The target is TonB, an energy transducer from an unclassified Roseivirga, or possibly one domain of it: MFCCTISNAPSYPGGASAWNDFLSENIKYPKTQLNIEGKVLLSTTIDSTGRVSEVKVIRGLHPLFDEEAKRLVLASGKWSPATYQGKPIKGSIAFFIHFRYK

The starting binder is a nanobody, numbered sequentially along its chain rather than by an antibody scheme: EVQLVESGGGLVQAGGSLRLSCAASGFLVRYAEMTWYRQAPGKEREWVAAIESSGRTSYADSVKGRFTISRDNSKNTVYLQMNSLKPEDTAVYYCNVLAVVSPVFYLLYWGQGTQVTVSS

Structure prediction before any mutation:
Amino acid sequence: MFCCTISNAPSYPGGASAWNDFLSENIKYPKTQLNIEGKVLLSTTIDSTGRVSEVKVIRGLHPLFDEEAKRLVLASGKWSPATYQGKPIKGSIAFFIHFRYK
Amino acid sequence: EVQLVESGGGLVQAGGSLRLSCAASGFLVRYAEMTWYRQAPGKEREWVAAIESSGRTSYADSVKGRFTISRDNSKNTVYLQMNSLKPEDTAVYYCNVLAVVSPVFYLLYWGQGTQVTVSS
Repeated sequence: MFCCTISNAPSYPGGASAWNDFLSENIKYPKTQLNIEGKVLLSTTIDSTGRVSEVKVIRGLHPLFDEEAKRLVLASGKWSPATYQGKPIKGSIAFFIHFRYK
Repeated sequence: EVQLVESGGGLVQAGGSLRLSCAASGFLVRYAEMTWYRQAPGKEREWVAAIESSGRTSYADSVKGRFTISRDNSKNTVYLQMNSLKPEDTAVYYCNVLAVVSPVFYLLYWGQGTQVTVSS
């Protein structure tokens, strides 16, 4: 099993549950003529103070959806930074943001 | 330590075939999402193909029907079979893994890449 517990990775306060709640409460499905569904893979850099300092789209879906995914990350607030030997450092974390047409 | 080592690149004439390999260590490919990306000179890295832990595969439209991603769990290796190669497939091909850190959160690991050059 390739899972977990590199204690030096950035994390979102409240974990996956809080992250999913944030996304569901804040996501804005872009207005388009097409029923686009899919996911955007992002890599997000969290600085040593817990702030989002860079967001990269690793696998995009569509320019409007990629921009909304980046907006969500920039609006997500403060993260717990990566640590090295107990001290906060800059680090990156990746995740998908799913867009489902309703 | 997670390591990904790509091999199998080279020079091939248009219409030809190559099989790329990505040998993984530090994790088991059977439990991971493994992905091939490529980057042509002066262009952004683009997604090519993925194989999920379930075995489900997916492909970029530009390679559907020509490329096949597969894995051999006993060798901890992922492959990209590339058939009917075109000059526009010329790129450095990178293997990538999404390493689970916690539910819904990942670290990205990349290999050093292998060059594929398709001559007309």

The site on TonB combines strand residues, including Leu41, Ile58, Arg59 and Ser92 to Phe96, with helical Ala16 and Trp19 and the loop residues Ala9, Tyr12 and Trp79. The nanobody covers much of it with CDR3, while its framework residues Tyr37 and Trp110 rest on target Ile58, and its Trp47 on target Arg59. The structures are models, and every effect on binding is a prediction drawn from them, not a measurement. Each step is compared with the working design, the best so far.

We begin with A99L/F105E/Y106W/L108P, which is predicted to impair binding severely. Binder Phe105 had been nestled among target Tyr12, Trp19, Trp79, Ile93 and Phe95, and binder Tyr106 had a backbone hydrogen bond to target Ala94. The variant has no reliable placement. A charge in that aromatic pocket and a proline against the target's strands are both plausible causes, but they cannot be separated here.

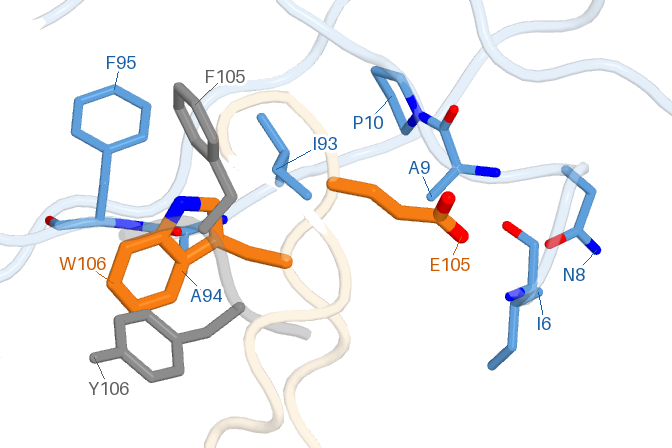
F105E and Y106W laid onto the working design's pose near target Ile93, Ala94 and Phe95, with old side chains gray, new ones orange and target residues blue. The close-ups each come from a single predicted structure, whose polar contacts are dashed; the description keeps to bonds found in a majority of the models.

V100Y leaves predicted binding about where it was. This CDR3 valine only grazes target Phe2, Cys3 and Cys4, and the tyrosine finds no lasting partner, so we keep valine.

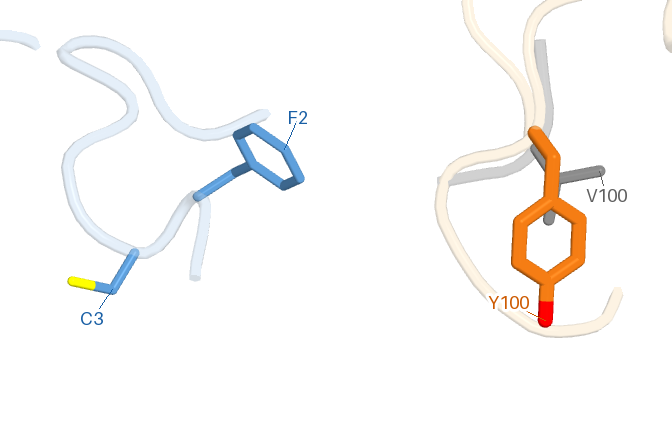
V100Y beside target Phe2 and Cys3.

S58E, in CDR2, is predicted to improve binding. The serine had no stable contact, whereas the longer, negatively charged glutamate forms a salt bridge with target Arg59. That pairing probably explains the gain, which comes even as binder Tyr31 loosens from target Met1. Glu58 joins the working design.

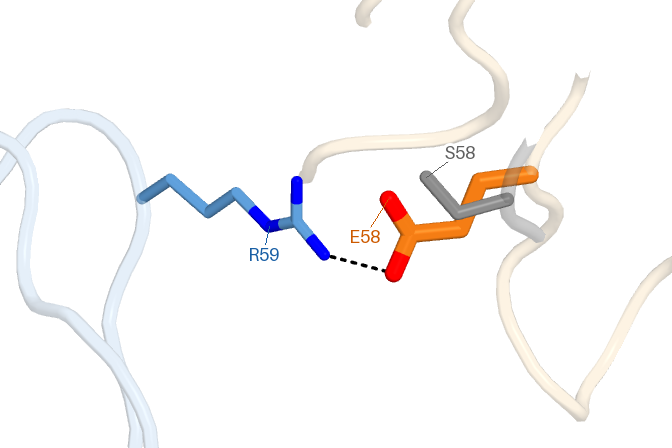
S58E with target Arg59.

With S102E, the prediction hardly moves. The CDR3 serine had no steady partner, and glutamate merely brushes target Ser11. This acid finds no positive charge to pair with, and it is not kept.

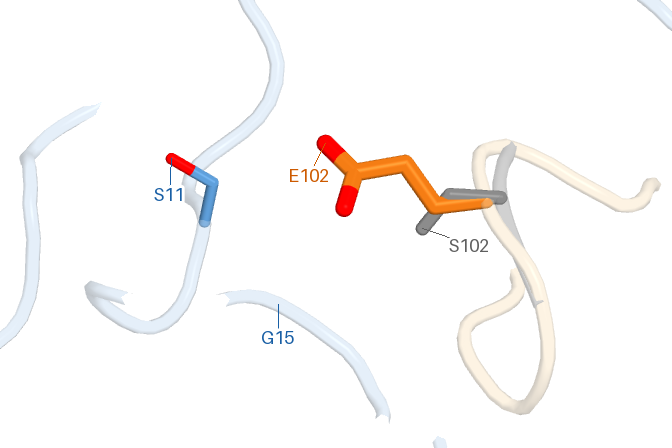
S102E near target Ser11 and Gly15.

G26K, in CDR1, also makes no real difference to predicted binding. A glancing contact with target Phe2 becomes a glancing contact with Met1, suggesting a peripheral position. Glycine stays.

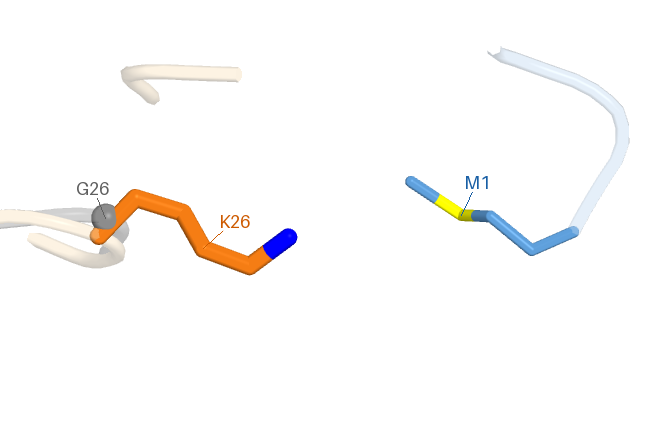
G26K near target Met1.

Next comes E58Q/F105L/Y106V/Y109L, predicted to impair binding greatly. It removes the charge that paired with target Arg59 and replaces the CDR3 rings at 105 and 106 with smaller aliphatic groups; binder Tyr109 had no regular contact. The model cannot place this variant with confidence, and several losses may contribute.

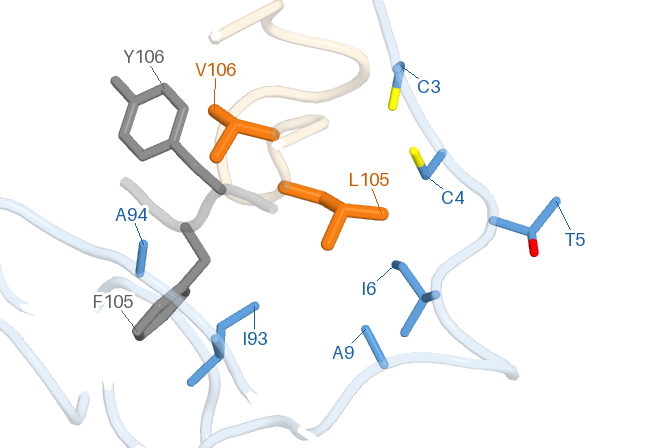
F105L and Y106V laid onto the working design's pose, near target Ile6, Ala9, Ile93 and Ala94.

For Y31D/V101I/F105P/L108I, we again see a large predicted impairment. Binder Val101 had packed against target Ala9 and Ile93, and binder Leu108 against Ile58 and Ala94. Their replacements are fairly conservative, while proline at 105 removes an aromatic ring and constrains the backbone. That makes proline a suspect, though with no dependable pose we cannot assign blame.

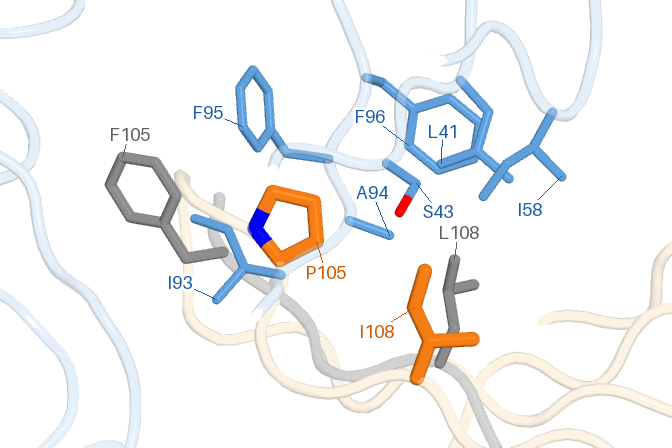
F105P and L108I with target Leu41, Ile58 and Ile93 to Phe96.

Y31L has essentially no effect on predicted binding. The CDR1 tyrosine now only skims target Met1, and leucine makes no persistent contact. The ring appears dispensable, but removing it earns nothing, so the working design stands.

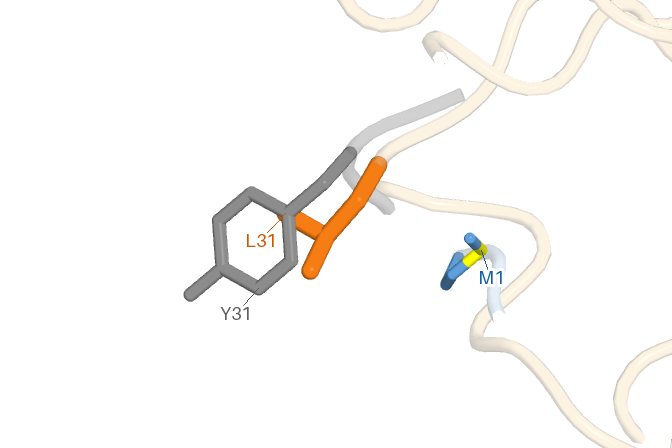
Y31L near target Met1.

G26D/Y31F/F105D/Y106N is predicted to impair binding sharply, and no trustworthy pose emerges. The CDR1 positions had scarcely touched TonB. The likelier trouble is in CDR3, where small polar side chains replace the rings that met the target's Trp19 pocket and its Phe96. Burying aspartate among hydrophobic groups is generally costly, although this step does not isolate it.

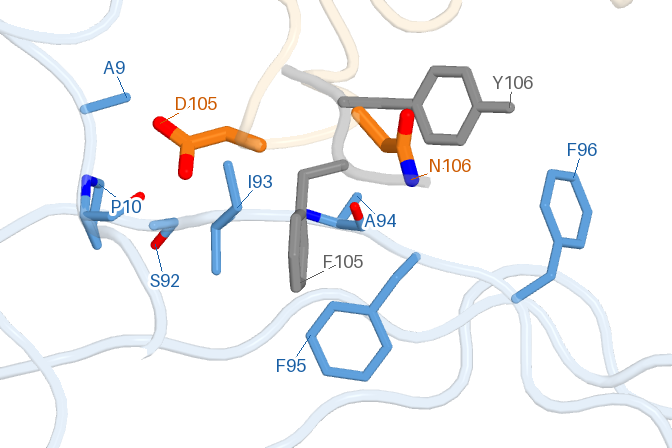
F105D and Y106N laid onto the working design's pose, near target Ala9, Pro10 and Ser92 to Phe96.

Now take L28T/Y31I/L107N/L108M, which is predicted to improve binding. In CDR1, neither Thr28 nor Ile31 holds a contact with TonB. In CDR3, Asn107 lightly touches target Ala9, Ser92 and Ile93, just as leucine did. Met108 keeps the packing against target Ile58 and Ala94 and also reaches Leu41. Its flexible, unbranched chain may fit this hydrophobic surface better, but no variant tests it alone.

In this model, binder Arg56 comes close to target Lys39, a potentially repulsive pairing, while binder Glu58 forms salt bridges with both Lys39 and Arg59. All four changes enter the working design.

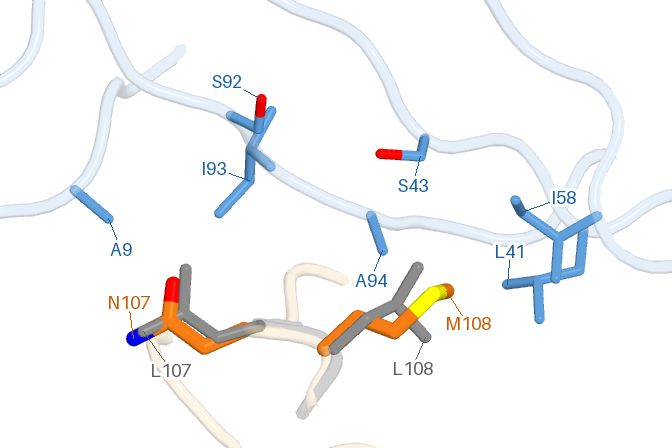
L108M and L107N with target Ala9, Leu41, Ile58 and Ser92 to Ala94.

L98F is predicted to impair binding heavily. Leucine, in CDR3, packed against target Leu41 and Phe96. Phenylalanine retains both, adds contact with Phe2 and makes a backbone hydrogen bond to Cys3. The nanobody shifts, however, picking up further contacts with target Met1 and Ile6. Perhaps the ring is too bulky for the original fit. More contacts need not mean a better design, and we keep leucine.

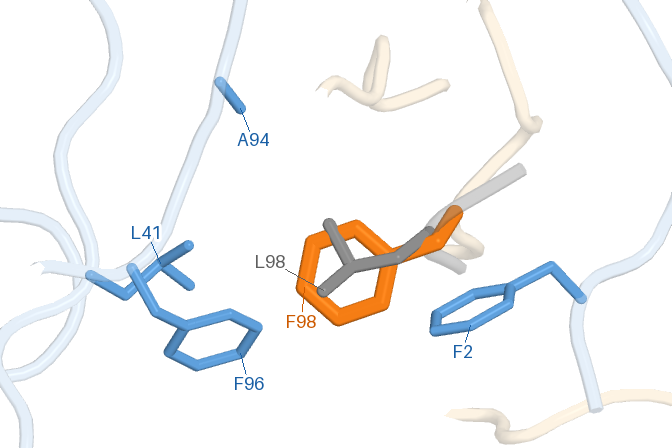
L98F with target Phe2, Leu41, Ala94 and Phe96.

Y106W brings another large predicted impairment of binding. Tryptophan preserves the backbone hydrogen bond and the packing with target Ala94, but loses tyrosine's contact with Phe96, and the pose moves. Being aromatic is apparently not enough here, as the shape of the ring seems to matter too.

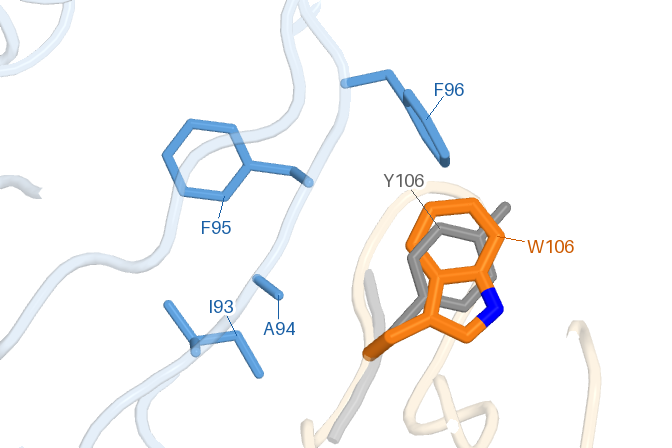
Y106W beside target Ile93 to Phe96.

S102R is neutral in the prediction. Where serine had no firm contact, arginine just grazes target Ser11, as glutamate did earlier. Neither charge makes a difference at this CDR3 position, so serine remains.

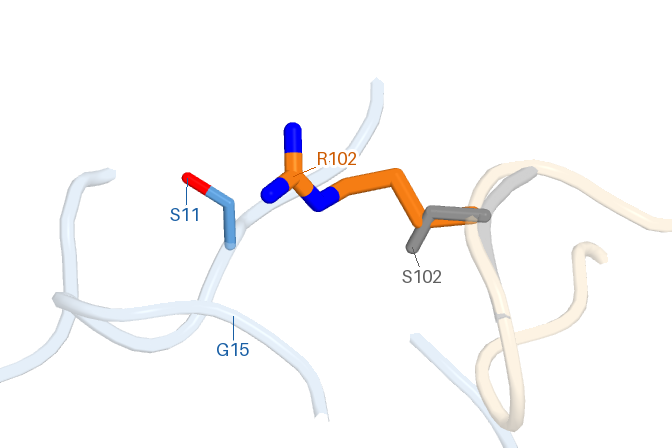
S102R near target Ser11 and Gly15.

F105Y adds a single hydroxyl group and is predicted to impair binding drastically. Tyrosine hydrogen bonds to the backbone of target Tyr12 and still meets Trp79, Ile93 and Phe95, but it loses phenylalanine's packing with Tyr12 and Trp19. Elsewhere, binder Val101 comes away from target Ala9 and Ile93, and binder Met108 from Leu41. The pocket seems unable to take the hydroxyl without unseating the loop, and the new bond does not compensate.

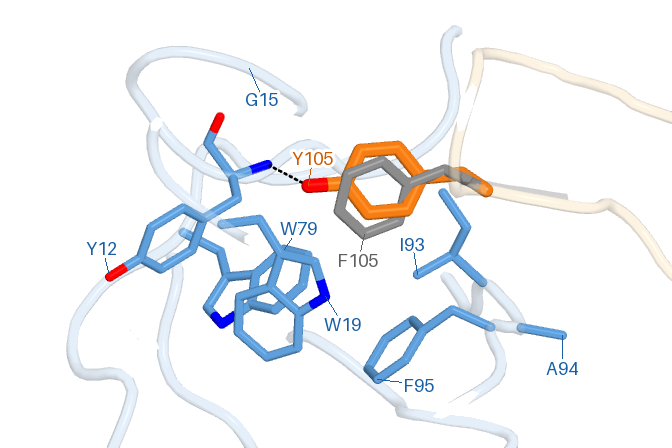
F105Y among target Tyr12, Trp19, Trp79, Ile93 and Phe95.

Next door, V104G leaves predicted binding roughly unchanged. Valine's contact with target Ala16 disappears, and glycine only brushes Ala94 and Phe95. Binder Phe105 now reaches Ala16 itself, which may offset the loss. With no gain, valine stays.

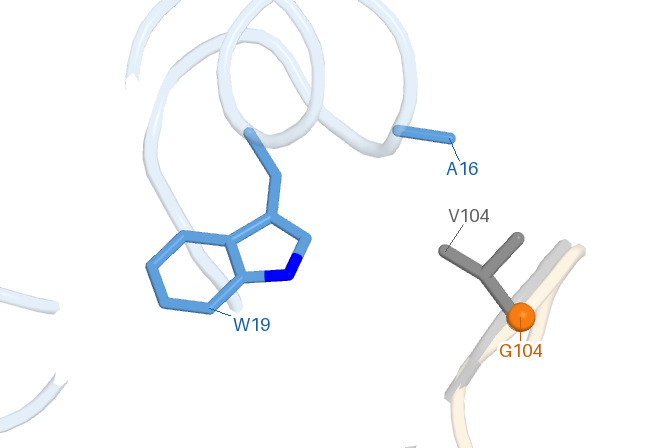
V104G near target Ala16 and Trp19.

V101P/F105Y/Y106R/N107G is predicted to impair binding profoundly, with no credible pose. It includes the tyrosine at 105 that was damaging alone. It also replaces the ring lying on target Phe96 with a charged chain, and proline and glycine could alter the shape of CDR3. Their separate effects are unknown.

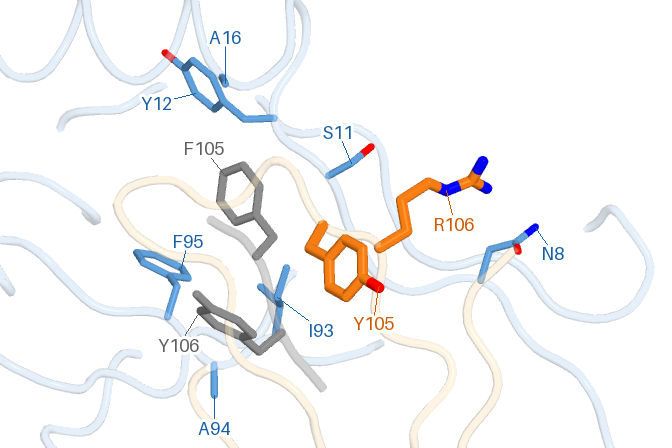
F105Y and Y106R near target Tyr12, Ala16 and Ile93 to Phe95.

L98D alone is enough to impair predicted binding severely. Leucine covered target Leu41 and Phe96, whereas the aspartate variant cannot be confidently positioned. A short, charged side chain would give up that packing and be poorly hydrated there. Together with L98F, this suggests that both size and hydrophobicity matter at 98.

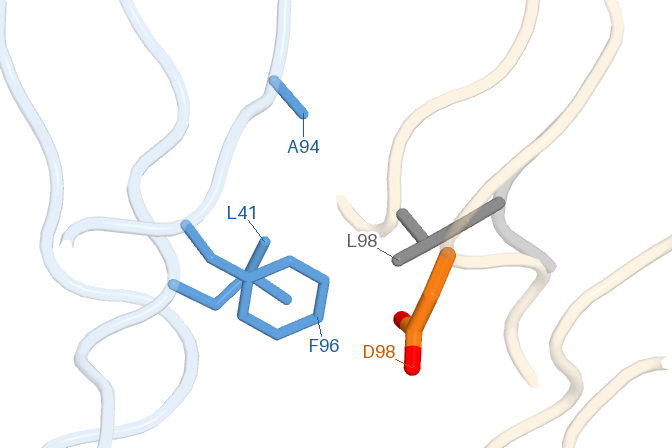
L98D laid onto the working design's pose, with target Leu41, Ala94 and Phe96.

With E58G/L98R/F105L/Y106V, the prediction is again a major impairment. The changes remove the acid paired with target Lys39 and Arg59, put a charge where leucine met Leu41 and Phe96, and take away the rings at 105 and 106. No clear pose results, and we cannot apportion the damage.

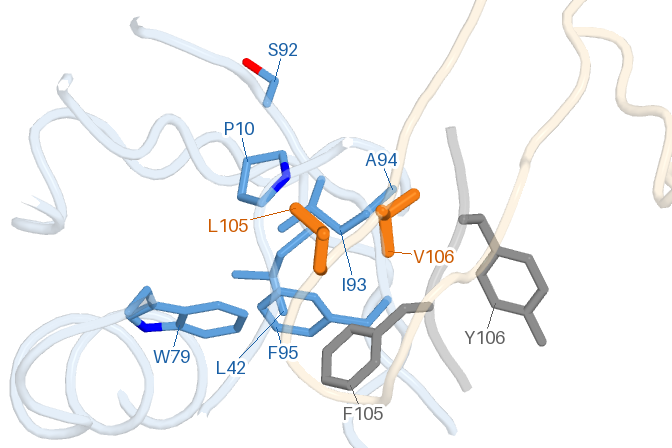
F105L and Y106V laid onto the working design's pose, near target Trp79 and Ser92 to Phe95.

Y106V on its own is predicted to impair binding greatly. Like tryptophan, valine keeps the backbone hydrogen bond and packing with target Ala94 but loses Phe96. The pose shifts, and binder Val101 leaves target Ala9 and Ile93. Binder Glu33 gains a salt bridge to target Arg59, and binder Val104 meets Trp19, without rescuing the design. Since a larger and a smaller residue both lose Phe96, tyrosine's fit against that ring probably helps hold the loop in place.

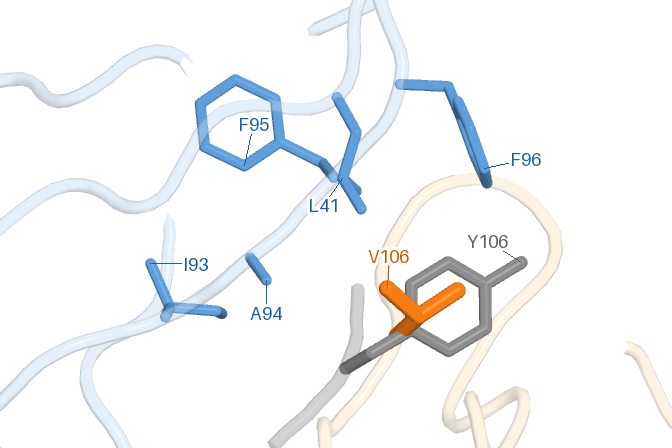
Y106V with target Leu41 and Ile93 to Phe96.

The best design overall therefore carries L28T/Y31I/S58E/L107N/L108M. It has a confidently modeled interface and is predicted to bind far better than the starting nanobody: EVQLVESGGGLVQAGGSLRLSCAASGFTVRIAEMTWYRQAPGKEREWVAAIESSGRTEYADSVKGRFTISRDNSKNTVYLQMNSLKPEDTAVYYCNVLAVVSPVFYNMYWGQGTQVTVSS

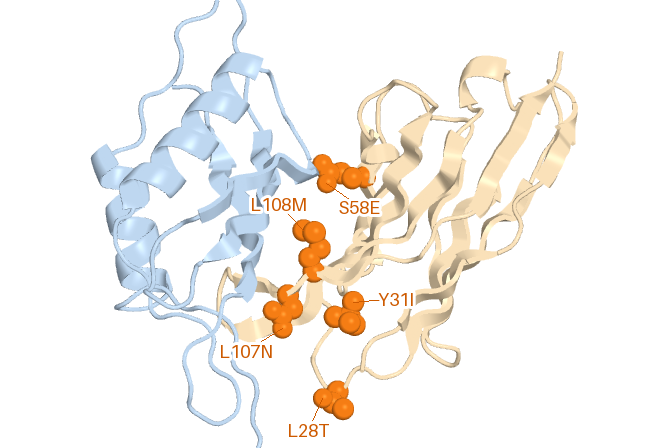
The final complex, with the target pale blue, the binder pale orange and the side chains that differ from the start as orange spheres.

So what does this target want? The predictions favor a closely fitted, hydrophobic CDR3. Phenylalanine at binder position 105 fills the pocket of target Tyr12, Trp19, Trp79, Ile93 and Phe95. Tyrosine at 106 lies on target Phe96 while its backbone bonds to Ala94, and leucine at 98 covers target Leu41 and Phe96. Binder Val101 and the framework's Tyr37, Trp47 and Trp110 add packing, though none is tested alone.

Around that core, the predictions favor an acid at binder position 58, facing target Lys39 and Arg59. They are also consistent with a flexible hydrophobic residue such as methionine at 108, although its benefit is shared with three accompanying changes. Binder positions 26, 31, 100, 102 and 104 tolerate the single changes tried, with no predicted gain. What the models argue against is extra bulk or charge at 98, even a hydroxyl at 105, and a replacement at 106 that gives up target Phe96, whatever new contacts appear in exchange.